# Changing a minibinder against an HPt domain-containing protein

The target is an HPt domain-containing protein from an Actinomycetes bacterium.

Target sequence: MTRRRAQESAAVQAHITRRQDDLLARAMTMLADCPDDTLPAQVHRLVGTLGTYQLMEASALMRACEGDLQGSGPPPREVAVIRRTTLTSLSEIVAARGAYHEGTSPQ

Starting binder: SDDDELTRVEARLIDQAVDFWWETGADDFTFEFELDGERVSVRITIPDPGQGPFTIRDAVKRAVREHRRRRQ

Modelled complex:
């Protein structure tokens, strides 16, 4: 790989990483604030969006959230419980990303 | 290969189109952008919102690459 091509590839990866962080933050805000009646549609869009940006664990979490919202598990869960549980799991994914970037350099 | 990799320009344009779709909820829209000093338009139709970003990515990539081929 040439130096110029390696520099361009690194710049694209840095852009994707920044975009991934932005999307995760927007997903957390959506889960916290989105009205109940629009939540299933927003979650459905997030499954594909997170997957397209290679956030596969977060995408799978949204797929599970979508299933819970459809009442597919006995007993059906309340929407507030689904939001809180999904938000907690999503926050753990975000924290693990931050720890990867910073937590390996003891002072 | 080069055909599989996104350029920085393509990545930025894809993000802009995804943000527009996300904010508007439109399932059929024209995305316009400037490339090499010229206005380029691409019509994007999204029948399944779960496939929206994949559809947008493909459409924008094709539009950018077609425009640049026409300048050869």
């Amino acid at each position: 790989m040439t130096r110029r091509r390696a520099q361009e590839s690194a710049a694209v990866q840095a852009h994707i990483t920044r975009r991934q962080d932005d999307l995760l933050a927007r997903a957390m805000t959506m889960l916290a604030d989105c009205p109940d009646d629009t939540l299933p549609a927003q979650v459905h869009r997030l499954v594909g969006t997170l997957g397209t940006y290679q956030l596969m664990e977060a995408s799978a979490l949204m797929r599970a959230c979508e299933g819970d919202l459809q009442g597919s598990g006995p007993p059906p869960r309340e929407v507030a419980v689904i939001r809180r549980t999904t938000l907690t799991s999503l926050s753990e994914i975000v924290a693990a990303r931050g720890a990867y970037h910073e937590g390996t350099s003891p002072q | 290969s080069d055909d599989d990799e996104l350029t920085r320009v393509e990545a930025r344009l894809i993000d802009q189109a995804v943000d527009f779709w996300w904010e508007t909820g439109a399932d059929d829209f024209t995305f316009e952008f400037e490339l090499d000093g010229e206005r380029v338009s691409v019509r994007i139709t999204i029948p399944d919102p779960g496939q929206g970003p994949f559809t947008i990515r493909d459409a924008v990539k094709r539009a950018v690459r077609e425009h640049r081929r026409r300048r050869q």

All structures and binding effects described here are inferred by computation, not measured.

## Arg8Leu/Arg12Ile

Does Arg8Leu/Arg12Ile hurt binding? No, it is predicted to help greatly, and this variant becomes the working design.

In the binder's first helix, Arg8 only grazes target Ala11 and Val12, whereas Leu8 rests against Val12 and His15. Binder position 12 brushes target His15 before and after. Leucine probably suits this partly nonpolar patch better than charged arginine, but the changes come together, so neither can take sole credit.

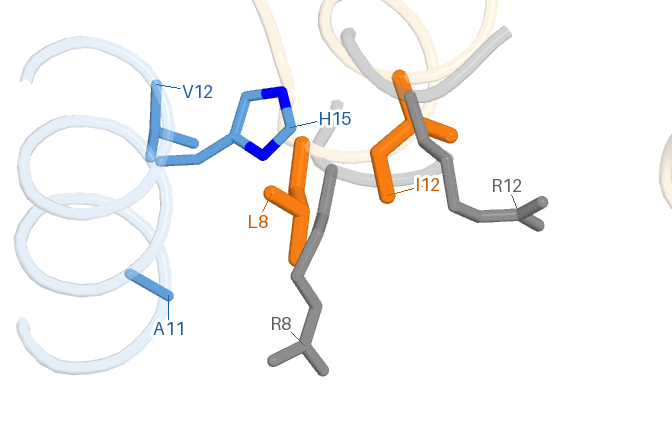
Arg8Leu/Arg12Ile beside target Ala11, Val12 and His15, with old side chains gray, new ones orange and target residues blue. Each close-up shows one of several predicted models, with close polar atoms joined by dashes; a bond that most other predictions lack is treated as absent in the text.

## Pro49Gly

Does the Pro49Gly variant bind less well than the working design? Yes, predicted binding falls, so proline stays.

This binder loop proline lies against target His44 and Arg45, while glycine keeps only a faint touch on His44. Removing the ring likely costs both contact surface and loop stiffness.

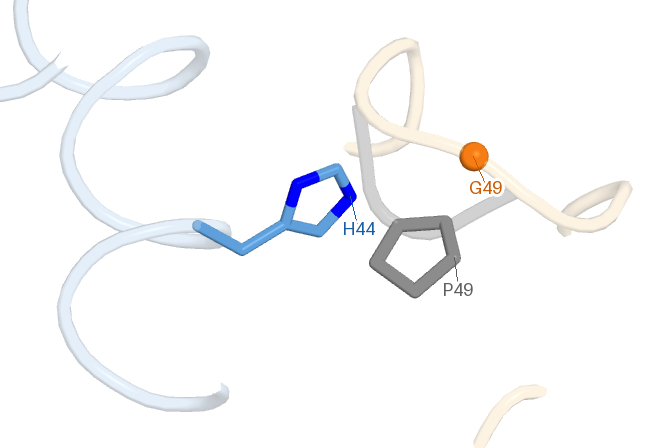
Pro49Gly near target His44, with the old binder laid onto the new pose.

## Gly25Gln

Imagine the working design with only Gly25Gln added. How would its affinity compare? It is predicted to be higher, and the change is carried forward.

Gly25, in a binder loop, has no lasting target contact. Glutamine leans on target Arg45 and hydrogen-bonds to it through both side chain and backbone. These gains seem to outweigh the loss of binder Trp22's backbone hydrogen bond to the same arginine.

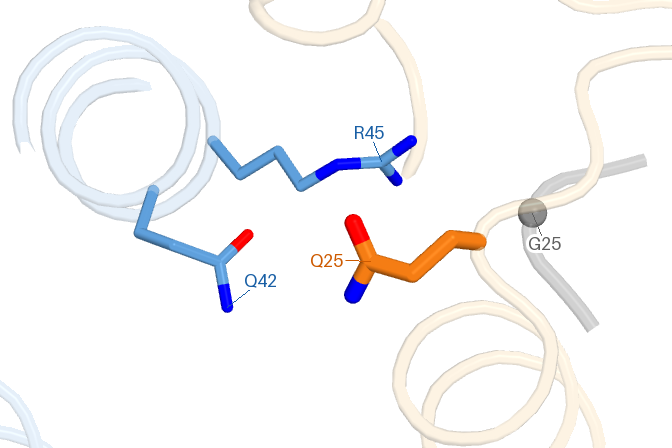
Gly25Gln with target Gln42 and Arg45.

## Asp15Tyr

Asp15Tyr: keep or toss? Toss; predicted binding is far worse.

From the binder's first helix, Asp15 hydrogen-bonds to target His15 and Tyr53 and holds target Arg19 through a salt bridge, packing and a backbone hydrogen bond. With tyrosine, the binder cannot be placed reliably. A bulky, neutral ring probably cannot replace a small acid in this polar network.

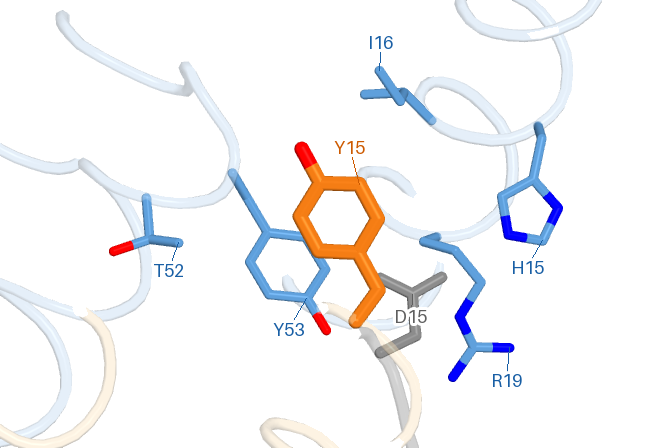
Asp15Tyr among target His15, Ile16, Arg19, Thr52 and Tyr53.

## Phe54Tyr

Weaker or stronger: the binder with Phe54Tyr? Neither, by prediction, so the working design stands.

Phe54, in the binder's second helix, only skims target Thr52. Tyrosine sits against that residue and hydrogen-bonds to its backbone, while binder Asp27 gains a salt bridge with target Arg45. The added contacts bring no clear benefit.

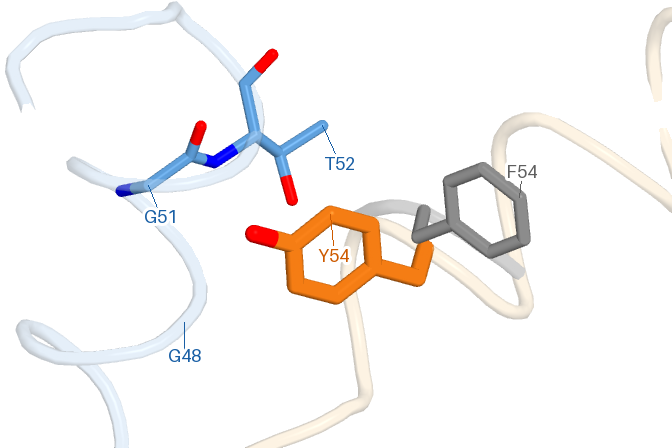
Phe54Tyr beside target Gly48, Gly51 and Thr52.

## Phe54Gln

Does Phe54Gln hurt binding? No, it improves predicted binding and joins the working design.

A glancing contact with target Thr52 becomes a backbone hydrogen bond, and binder Arg57 now settles against Thr52 too. The backbone hydrogen bond to target Arg45 passes from binder Gln25 back to Trp22. The gain may reflect this wider adjustment more than any single bond.

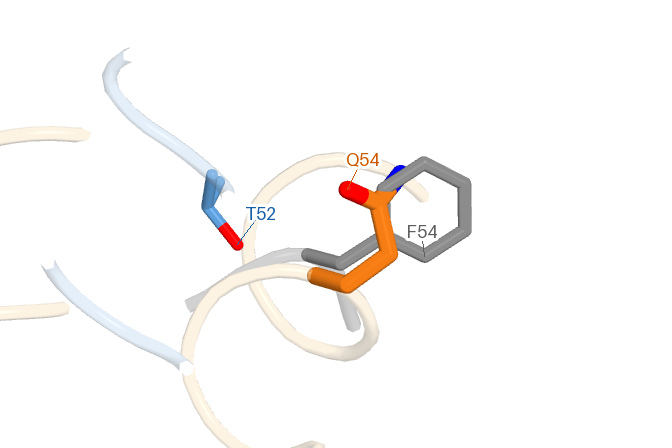
Phe54Gln next to target Thr52.

## Thr7Trp/Asp48Tyr

Does the Thr7Trp/Asp48Tyr variant bind less well than the working design? Yes, far less well in the prediction, and it is dropped.

Both positions lie in binder loops: Thr7 grazes target Val12, and Asp48 hydrogen-bonds to target His44. The variant has no dependable bound arrangement. Added bulk or the loss of that bond could be responsible, and the two changes cannot be separated.

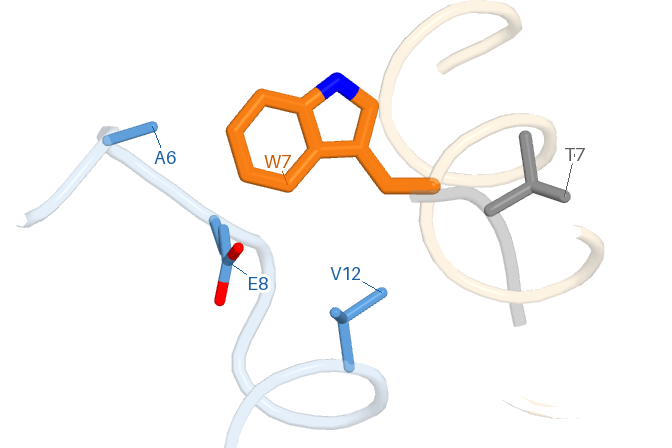
Thr7Trp with target Ala6, Glu8 and Val12.

## Gln54Thr

Suppose the binder differs from the working design only by Gln54Thr. How would its affinity compare? It is expected to be lower, so glutamine remains.

Threonine still hydrogen-bonds to target Thr52, but the backbone bond seen with glutamine is gone. Its short, branched side chain generally suits helices less well, which may contribute.

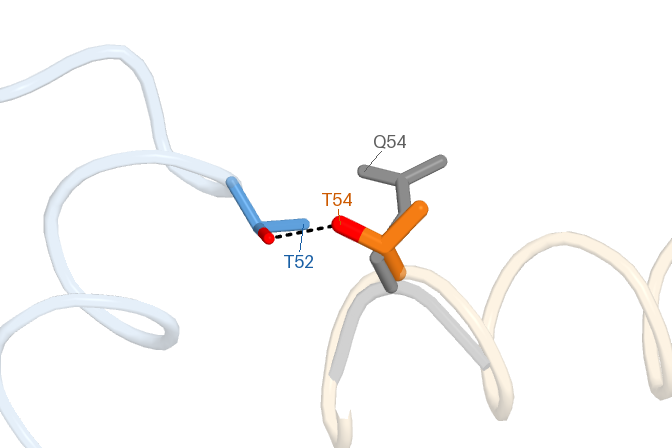
Gln54Thr next to target Thr52.

## Thr7Phe/Asp19Glu

Thr7Phe/Asp19Glu: keep or toss? Toss; computed binding worsens sharply.

Binder Thr7 lightly touches target Val12, while Asp19, in the first helix, forms salt bridges with target Arg19 and Arg26. The variant's placement is too uncertain to read new contacts, and this pair alone cannot show whether the larger ring or the longer acid is at fault.

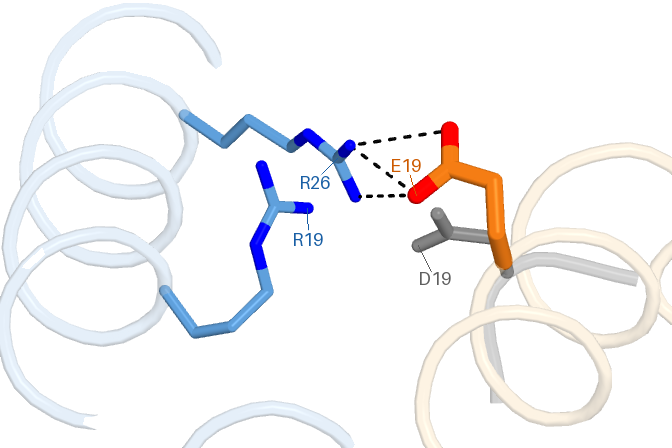
Asp19Glu, from the double variant, with target Arg19 and Arg26.

## Asp28Ser

Weaker or stronger: the binder with Asp28Ser? Neither; predicted binding is about the same, and the change is not adopted.

In the binder's first strand, neither residue makes a persistent target contact, which probably explains why losing this charge matters little.

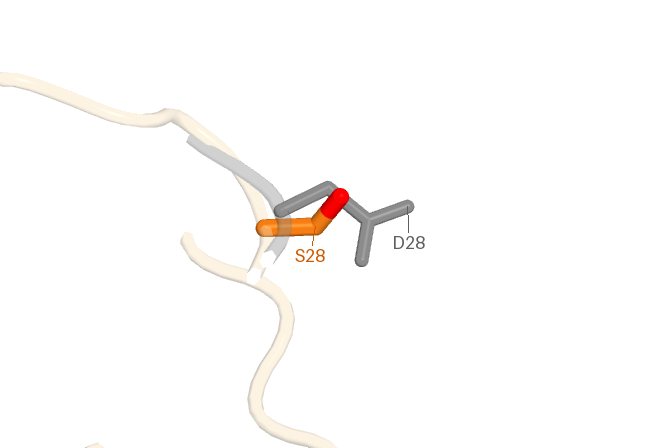
Asp28Ser, with no target residue near enough to draw.

## Ile14Val

Does Ile14Val hurt binding? No, modelled binding is essentially unchanged, and Ile14 stays.

Either side chain on the binder's first helix only brushes target Tyr53, so trimming one carbon appears to remove little from the interface.

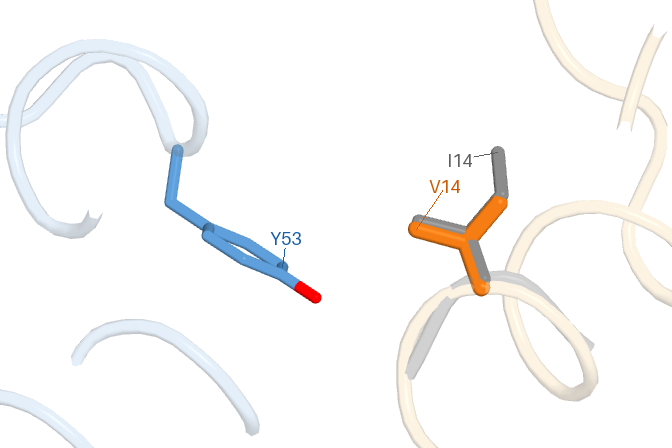
Ile14Val near target Tyr53.

## Ile12Thr/Asp15Leu

Does the Ile12Thr/Asp15Leu variant bind less well than the working design? Yes, it is predicted to bind much less well and is discarded.

Binder Ile12 makes only slight contact with target His15, whereas Asp15 engages target His15, Arg19 and Tyr53. No trustworthy pose emerges for the variant. Leucine's side chain offers neither charge nor hydrogen bonds, and Asp15Tyr also fares badly, so losing Asp15 is the likelier cause, though Ile12Thr may contribute.

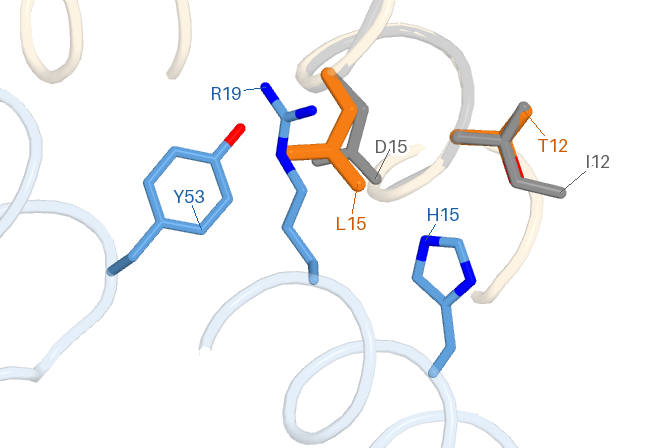
Ile12Thr/Asp15Leu laid onto the earlier design's pose, with target His15, Arg19 and Tyr53.

## Gln25Leu

Picture the working design with Gln25Leu alone. How would its affinity compare? It is computed to be far lower, so glutamine is retained.

Both loop residues lie against target Arg45. With leucine, however, binder Trp22 loses its backbone hydrogen bond to Arg45, and binder Arg57 no longer rests on target Thr52. A polar amide probably suits this charged neighbor better and helps seat the rest of the binder.

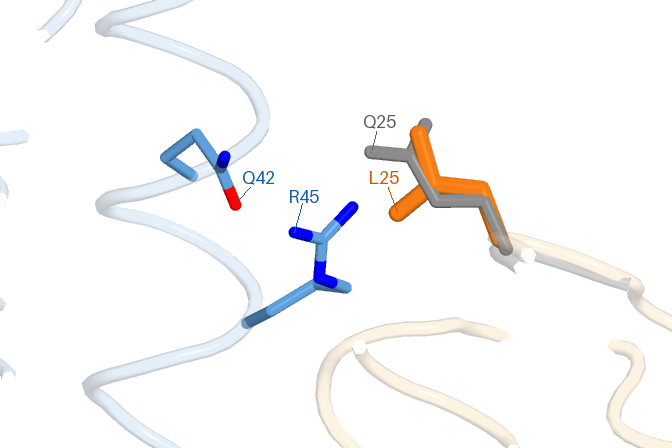
Gln25Leu with target Gln42 and Arg45.

## Val9Ala/Pro49Gly

Val9Ala/Pro49Gly: keep or toss? Toss; predicted binding drops steeply.

Position 9, in the binder's first helix, has no stable target contact either way. Pro49's contact with target Arg45 disappears, as do the hydrogen bonds from binder Asp48 and Gly50 to target His44 and the packing of binder Arg57 against target Thr52. A loosened loop would fit the earlier Pro49Gly result, although Val9Ala may add to the damage.

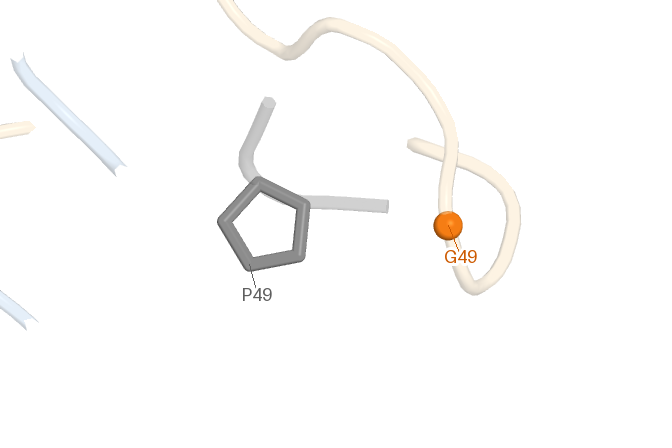
Pro49Gly, with the old binder laid onto the new pose and no target residue near enough to draw.

## Asp19Glu

Weaker or stronger: the binder with Asp19Glu alone? Much weaker, by prediction, so aspartate stays.

Glutamate keeps the salt bridges to target Arg19 and Arg26 but brings its negative charge close to target Asp22. Binder Asp15 also loses its backbone hydrogen bond to target Arg19, and binder Arg57 its packing against target Thr52. The extra length likely causes repulsion and shifts the fit. This change could be enough to explain the Thr7Phe/Asp19Glu result.

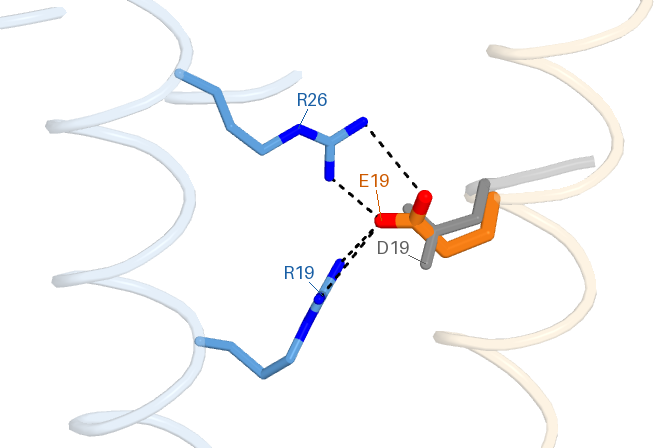
Asp19Glu with target Arg19 and Arg26.

## Ile12Leu/Asp48Glu

Does Ile12Leu/Asp48Glu hurt binding? No, predicted binding is about level, and the working design is unchanged.

Binder Leu12 meets target His15 more fully than isoleucine does, and Glu48 preserves the loop's hydrogen bond to target His44. Both changes conserve the local chemistry, which may be why the pair is tolerated.

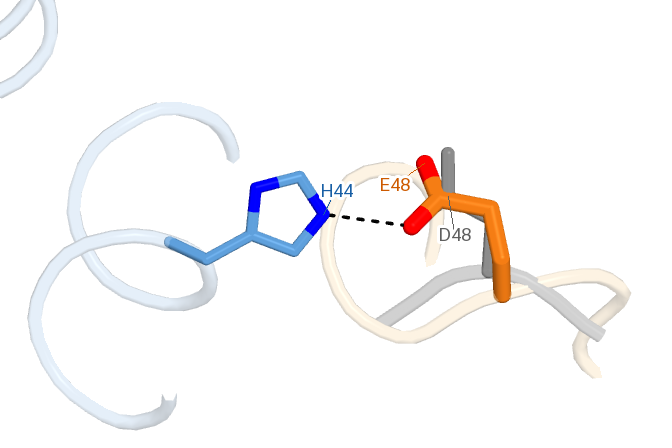
Asp48Glu beside target His44.

## Arg8Leu/Arg12Ile/Gly25Gln/Phe54Gln

The best design overall carries these four changes and is predicted, with a confidently modelled interface, to bind far better than the starting binder.

Final sequence: SDDDELTLVEAILIDQAVDFWWETQADDFTFEFELDGERVSVRITIPDPGQGPQTIRDAVKRAVREHRRRRQ

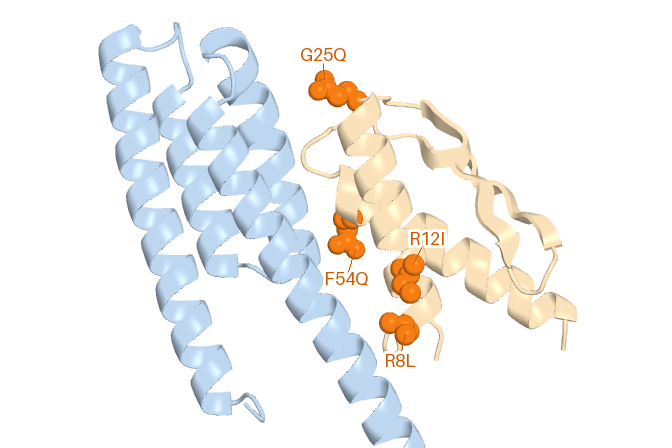
The whole final complex, with the target pale blue, the binder pale orange and side chains that differ from the start as orange spheres.

## What this target wants from a binder

The predictions favor short acids on the binder's first helix: Asp15 for target His15, Arg19 and Tyr53, and Asp19 for target Arg19 and Arg26. Nearby, they prefer a nonpolar pair at binder positions 8 and 12 to two arginines, facing target Val12 and His15.

Around target His44 and Arg45, they favor binder Gln25, a rigid Pro49 and a hydrogen-bonding acid at position 48. Beside target Thr52, glutamine does best of the residues tried at binder position 54. Binder Trp21, Trp22, Pro53 and Arg57 also line this target helix, though no variant tests them.

The predictions argue against tyrosine or leucine at binder position 15, a longer acid at 19, leucine at 25, glycine at 49, threonine at 54, and large aromatics at 7 and 48 together.